# Side-chain preferences of an antibody Fv against ImmR

An arginine on a helix of the target, reached by both antibody chains, marks the binding site on ImmR, a helix-turn-helix transcriptional regulator from Bacillota. All structures and binding outcomes described here are computed predictions, and none comes from an assay.

Target sequence: MYKRIRDLREDRDLTQKNMGEILNCSQRIYSNYECGDVDIPTQILIKLAEFHNTSVDYLLDLTDDKRPYSRKRNSST

Starting Fv: VH: QVQLVESGGGVVRPGRSLRLSCAASGFTLSDHHMNWVRQAPGKGLEWVAYINKEDGTTYYRDSVKGRFTISRDDSKNTLYLQMNSLRTEDTAVYYCAREAIGTGSSWEDAPGLDVWGLGTTVTVSS VL: DIVMTQSPLSLSVTPGEPASISCRSSQSLLLVDNLNLLDWYLQKPGHSPQLLIYLASNRYSGVPDRFSGSGSGTEYTLKISRVEAEDVGVYYCMQNLFDLLTFGQGTKLEIK

In silico complex, binder last:
């Protein structure tokens, strides 16, 4: 269970289906990532950090600092 | 031993209802997304319905939407398909199918339909 | 609606010879990187379907290594390096990238 990823989604009143639409995947795929049944691909983690305006470390509960790190200029590619 | 066993099939006239059951053994049903897949006589596989393990979100193929309802009872470790307003084109063998779960250690564990039931036959004829 | 088209629909193979089955999707099944959400299933005569390949190229547990999957995007291939009598049945591809799952029409493999 990735509690912070779930909390960030719920705080914005988004469904798992909405997240699937944002990530271009099915609700079942997103559900598996959010609940921790399948490892989240690195590019999905990057997209989630960008969407929620936070860091991958925050998403994975490795820091309490919600603010994103300074990004490299080509990190979005 | 992991197993799925369907029951509740039969012969009915168009417009009637049936309720299919899928009993799970050897694993906890609520740990998995679950599906119903059907196969008309001499035809290929056709997905019917899905239920999400976490929040109970459901999807249906368009041809059954509004007539069929997928549900589960976790206390009985059993999946259901309520089929109302049955039509002759609903005639098929109905399988329940379990989505695999990863262990959280590798994306090579991504889900497929890893366990299928034995099937139960539904015949809708006048 | 995602359409999955298999080719050929029937295949007759001499034992020990290779077999190849194609699956084409109407939309890309690529999620990210090399994650192609395409499964292959075998339904042996009189049996329920069984999972062979997931994520286009990964063999499911217990599947012999003579089975291999490949492809990306909209085109996928299942290969059997040397067909055995136990490989007889109908092979289906299935996409699981989108909310509504869809199967191909099936490819019947017979021994010549």
């Amino acid at each position: 269970m990735y509690k912070r990823i779930r909390d960030l989604r719920e705080d914005r009143d988004l469904t798992q289906k909405n997240m699937g639409e944002i990530l271009n995947c099915s609700q079942r795929i997103y559900s598996n990532y959010e609940c921790g049944d399948v490892d989240i691909p690195t590019q999905i983690l990057i997209k989630l950090a960008e969407f929620h305006n936070t860091s991958v470390d925050y998403l994975l509960d490795l820091t309490d600092d919600k603010r994103p790190y300074s990004r490299k200029r080509n990190s979005s590619t | 031993q992991v197993q799925l066993v369907e029951s509740g099939g039969g012969v009915v006239r168009p417009g009637r209802s049936l309720r299919l059951s899928c009993a799970a053994s050897g694993f906890t049903l609520s740990d998995h997304h679950m599906n119903w897949v059907r196969q008309a006589p001499g035809k290929g596989l056709e997905w019917v319905a899905y239920i999400n393990k976490e929040d109970g979100t459901t999807y249906y193929r368009d041809s059954v939407k509004g007539r069929f309802t997928i549900s589960r009872d976790d206390s009985k470790n059993t999946l259901y398909l309520q089929m109302n307003s049955l039509r002759t084109e609903d005639t098929a063998v109905y399988y329940c199918a379990r989505e695999a779960i990863g262990t959280g250690s590798s994306w090579e564990d991504a889900p497929g339909l890893d366990v299928w039931g034995l099937g139960t036959t539904v015949t809708v004829s006048s | 609606d995602i359409v999955m088209t298999q080719s050929p629909l029937s295949l007759s193979v001499t034992p020990g010879e290779p077999a190849s089955i194609s699956c084409r999707s109407s939309q890309s099944l690529l999620l990210v990187d090399n994650l192609n959400l395409l499964d292959w299933y075998l339904q042996k005569p009189g049996h329920s379907p069984q999972l062979l390949i997931y994520l286009a190229s990964n063999r499911y547990s217990g599947v012999p290594d003579r089975f291999s999957g490949s492809g990306s995007g909209t085109e996928y291939t299942l290969k059997i390096s040397r067909v055995e009598a136990e490989d007889v049945g109908v092979y289906y591809c299935m996409q699981n990238l989108f909310d509504l799952l869809t199967f191909g029409q099936g490819t019947k493999l017979e021994i010549k």

Numbering runs sequentially along each chain and follows no antibody scheme. Antibody residues are labelled heavy or light, and unlabelled residues, such as that arginine, R28, belong to ImmR. Each variant is compared with its parent sequence, the best design up to that point.

## The Q27 helix and its flanks

The first variant combines heavy Y50F with light L97I. Heavy Y50, in CDR-H2, hydrogen-bonds to Q27 and lies against R28, while light L97, in CDR-L3, rests on C25 and pairs its backbone with S26. The variant is expected to be a weaker binder. Its modelled pose is too uncertain to implicate either the missing hydroxyl or the altered branching.

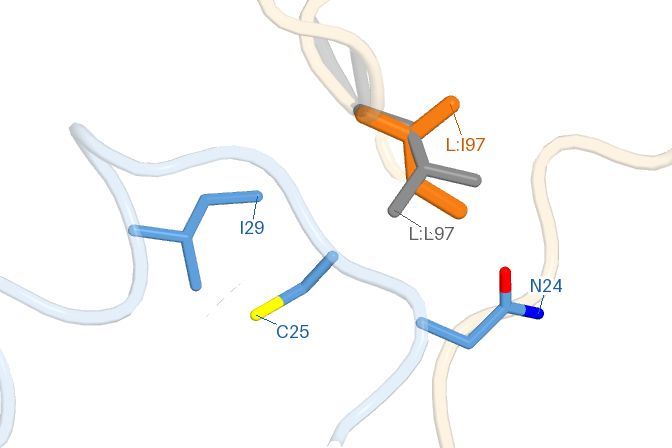
Light L97I is shown near N24, C25 and I29, with the old side chain gray, the new one orange and target residues blue. Here and below, any dashes link polar atoms that lie close in one sampled model; the text goes by what most predictions agree on, which may be fewer bonds.

Heavy E54D shortens a CDR-H2 side chain that touches C35, and heavy P111Y replaces a CDR-H3 proline that grazes N32 and V38. Together they give what is expected to be a stronger binder, which becomes the parent sequence. The aspartate keeps the C35 contact and adds a salt bridge to R6 and a hydrogen bond to Q16. The tyrosine packs against V38, and heavy D55 now bonds to Q27. These gains plausibly outweigh the aspartate's closeness to acidic E34 and the loss of contacts at D39, P41 and Q43, though neither substitution can be credited alone.

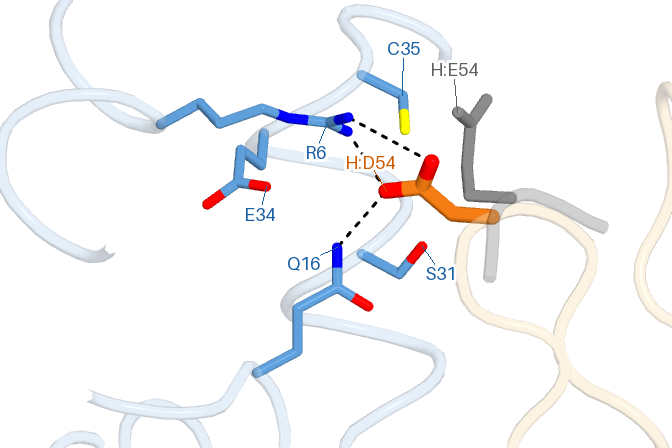
Heavy E54D is shown among R6, Q16, S31, E34 and C35.

Heavy T57 rests on Q27, whereas light F98 only brushes S26 and R28. With heavy T57I and light F98Y, the Fv is expected to be a weaker binder. The tyrosine remains peripheral, the isoleucine finds no lasting contact, and heavy D55 loses its bond to Q27, suggesting a looser hold on that glutamine.

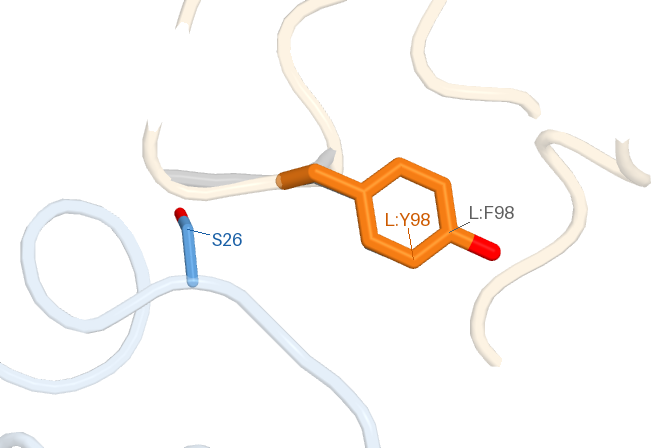
Light F98Y is shown beside S26.

Heavy T57Q changes the same threonine, alongside light N96D at a position that skims S26, R28 and I29. A weaker binder is again expected. Although the aspartate forms a salt bridge and a backbone hydrogen bond with R28, heavy positions 55 and 57 both release Q27. The added charge pair apparently fails to compensate.

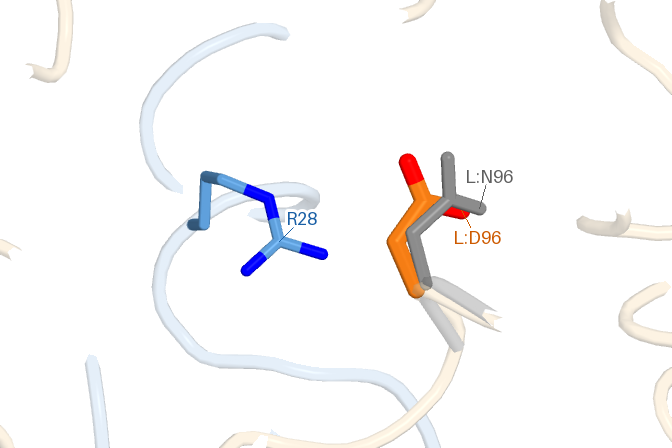
Light N96D is shown beside R28.

## CDR-L3 and CDR-L1 along the hydrophobic patch

Light N96R and light L97Y alter that lightly engaged asparagine and the neighbouring leucine that meets C25 and S26. This variant is expected to be a much weaker binder. No reliable pose emerges, so repulsion from R28 and crowding near C25 remain conjectures.

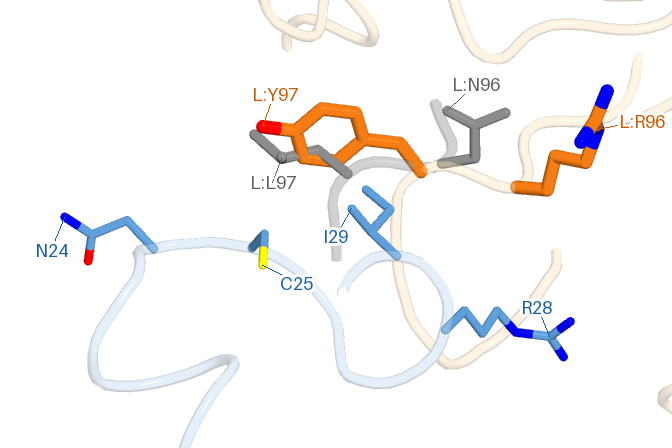
Light N96R and light L97Y are shown with N24, C25, R28 and I29.

Heavy S106D, at a position with no persistent target contact, is paired with light F98Y at the fringe of S26 and R28. Predicted binding is about the same, and the parent sequence is retained. Neither residue gains a contact. This apparent tolerance of light F98Y points to heavy T57I as the likelier liability in their earlier pairing.

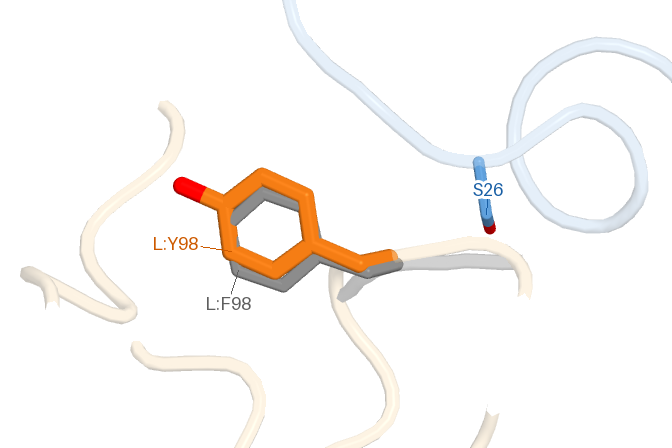
Light F98Y is drawn next to S26.

Light V32L enlarges a CDR-L1 valine seated against P41, Q43 and I44, while light L101I reshapes a leucine lying on R28. The result is expected to be a weaker binder. Both positions keep their partners, but light L35 leaves P41, perhaps because the larger neighbour shifts the loop.

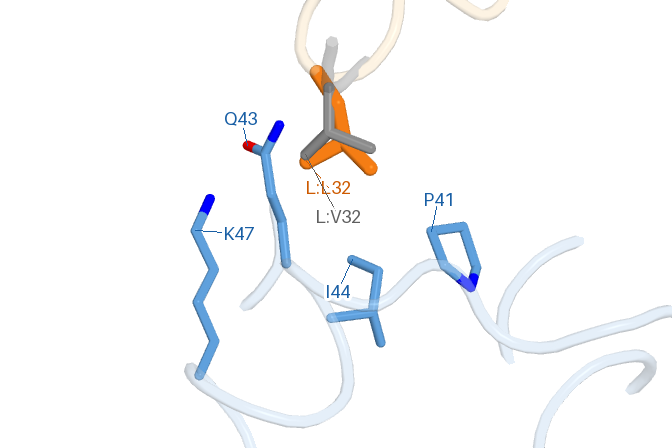
Light V32L is shown with P41, Q43, I44 and K47.

The same valine substitution, light V32L, next accompanies light D33Q, which replaces an aspartate in glancing contact with Q43. This Fv, too, is expected to be a weaker binder. The glutamine has no stable partner, and light L35 again loses P41. The recurrence casts suspicion on the shared leucine without isolating it.

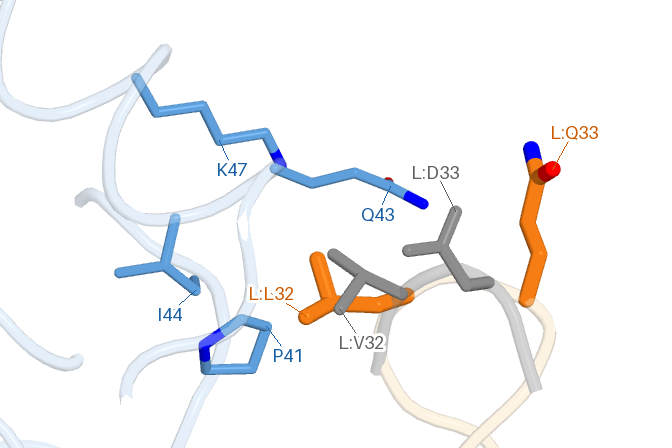
Light V32L and light D33Q are shown near P41, Q43, I44 and K47.

Light L37F, made alone, changes a leucine that packs against I29. The variant is expected to be a stronger binder and is carried forward. Phenylalanine keeps the I29 contact, and the backbone of light L97 gains a hydrogen bond to S26. The broader ring probably fills this hydrophobic space more completely.

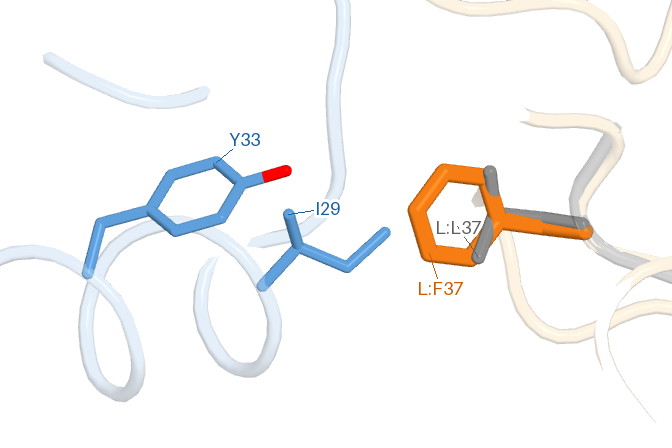
Light L37F is shown with I29 and Y33.

## Polar CDR-H2 contacts and light-chain packing

Heavy K53I and heavy D55I place isoleucines where a lysine forms a salt bridge with D37 and an aspartate hydrogen-bonds to Q27. A much weaker binder is expected. The new side chains scarcely reach S31 and Q16, respectively, while heavy G102 loses its backbone bond to D37 and light L35 leaves P41. Hydrocarbon seems a poor replacement for charged groups on this polar face.

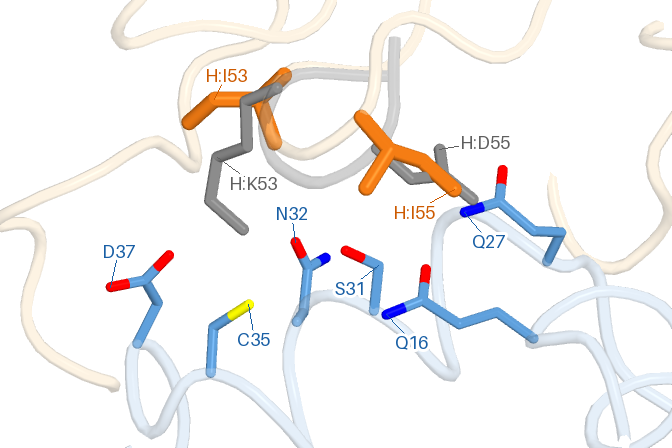
Heavy K53I and heavy D55I are shown among Q16, Q27, S31 and D37.

Light F37W further enlarges the ring on I29, and light L101Q makes the leucine against R28 polar. The pair is expected to yield a much weaker binder. Tryptophan still meets I29, but the glutamine hardly engages R28. Light V32 trades P41 and I44 for K47, light D33 bonds to Y33, and heavy I101 leaves D37. An oversized ring may displace CDR-L1, although poorer packing around R28 could matter as much.

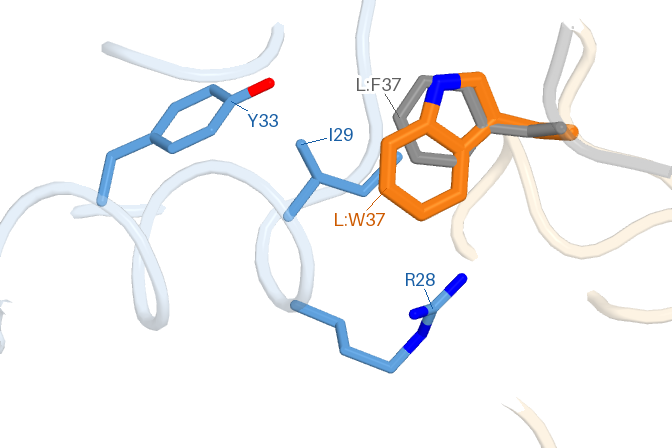
Light F37W is shown with R28, I29 and Y33.

Heavy S105A changes a serine without a regular partner, and light L31G removes a side chain lying against C25 and I44. The Fv is expected to be a far weaker binder. Neither new residue holds the target, light V32 loses P41 and Q43, and light L35 loses P41. Glycine is the likelier cause, since it both removes hydrophobic surface and frees the backbone.

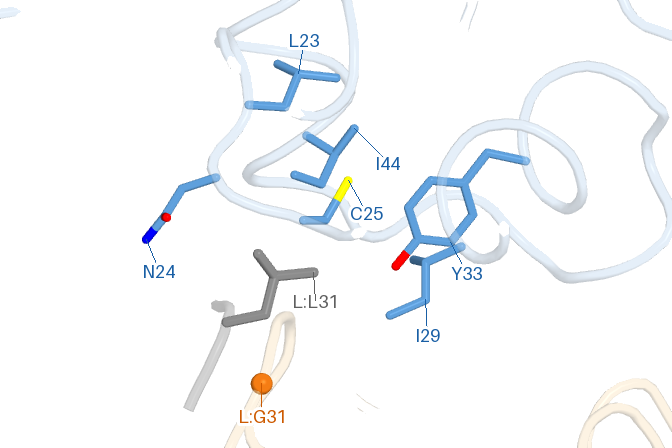
Light L31G is shown near C25, I29, Y33 and I44.

Heavy N52R replaces an asparagine hydrogen-bonded to S31, in combination with light V32L over P41, Q43 and I44. Here the expectation is a much weaker binder. Arginine still bonds to S31, but heavy D54 loses its salt bridge to R6 and heavy D55 its bond to Q27. The leucine keeps its partners while light L35 again leaves P41. A bulky cation may disturb the acidic residues of CDR-H2, adding to any cost of the leucine.

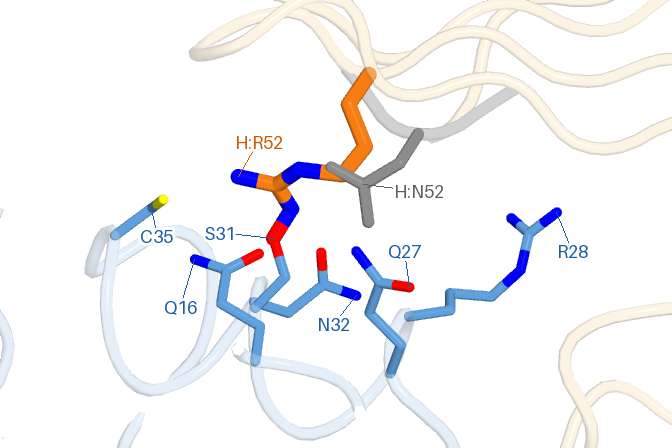
Heavy N52R is shown among Q16, Q27, R28, S31, N32 and C35.

## The edges of the site at Q43 and R6

Heavy S105N alters the unengaged CDR-H3 serine, while light D33E lengthens an aspartate that just reaches P41, T42 and Q43. This variant is expected to be a stronger binder and becomes the parent sequence. Glutamate packs against Q43 and hydrogen-bonds to the backbone of T42 and Q43. Heavy H33, heavy N35 and heavy Y50 also gain hydrogen bonds to R28. The asparagine remains unengaged, so the glutamate's extra reach is the simpler explanation, though an indirect effect through CDR-H3 is possible.

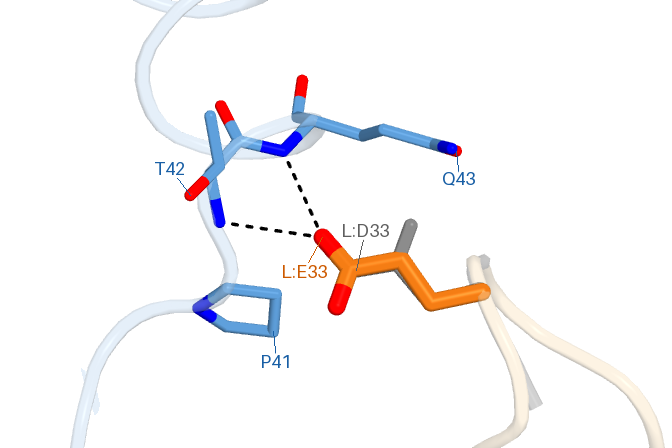
Light D33E is shown with P41, T42 and Q43.

Heavy D54M replaces the aspartate that engages R6, Q16 and C35, and heavy I101E replaces an isoleucine resting on D37. The combination is expected to be a much weaker binder. Methionine retains only C35, and the glutamate brings its negative charge close to D37. Hydrogen bonds to N32 and the R28 backbone disappear as others form to Q27 and D37. The lost salt bridge and the new repulsion may both contribute.

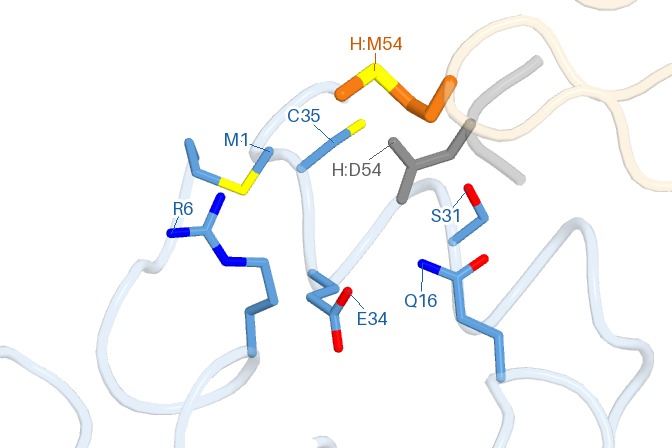
Heavy D54M is shown among R6, Q16, E34 and C35.

## The interface as a whole

The best design carries heavy E54D, heavy S105N, heavy P111Y, light D33E and light L37F. It is expected to be a much stronger binder than the starting Fv, and its interface is modelled with confidence.

Final Fv: VH: QVQLVESGGGVVRPGRSLRLSCAASGFTLSDHHMNWVRQAPGKGLEWVAYINKDDGTTYYRDSVKGRFTISRDDSKNTLYLQMNSLRTEDTAVYYCAREAIGTGNSWEDAYGLDVWGLGTTVTVSS VL: DIVMTQSPLSLSVTPGEPASISCRSSQSLLLVENLNFLDWYLQKPGHSPQLLIYLASNRYSGVPDRFSGSGSGTEYTLKISRVEAEDVGVYYCMQNLFDLLTFGQGTKLEIK

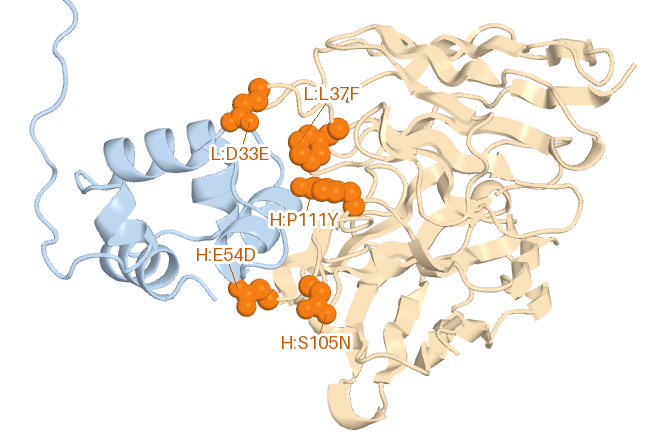
The final complex is shown with ImmR pale blue, the Fv pale orange and side chains that differ from the start as orange spheres.

The predictions favor enclosing R28 with an acid at heavy 99, hydrogen-bonding side chains at heavy 33, 35 and 50, and leucine at light 101. On the adjacent polar face, they favor lysine at heavy 53 for D37, a short acid at heavy 54 for R6 and Q16, and compact polar residues at heavy 52, 55 and 57 around Q27 and S31. In CDR-H3, isoleucine at heavy 101 and tyrosine at heavy 111 cover D37 and V38.

The hydrophobic patch of C25, I29, P41 and I44 is best matched in the models by leucines at light 31, 35 and 97, valine at light 32 and phenylalanine at light 37, with glutamate at light 33 reaching the backbone beyond. Most of these preferences rest on paired substitutions or modelled contacts alone. Within that limit, the predictions argue against extra bulk at light 32, tryptophan at light 37, glycine at light 31, hydrophobic replacements in CDR-H2, arginine at heavy 52 or light 96, and an acid facing D37.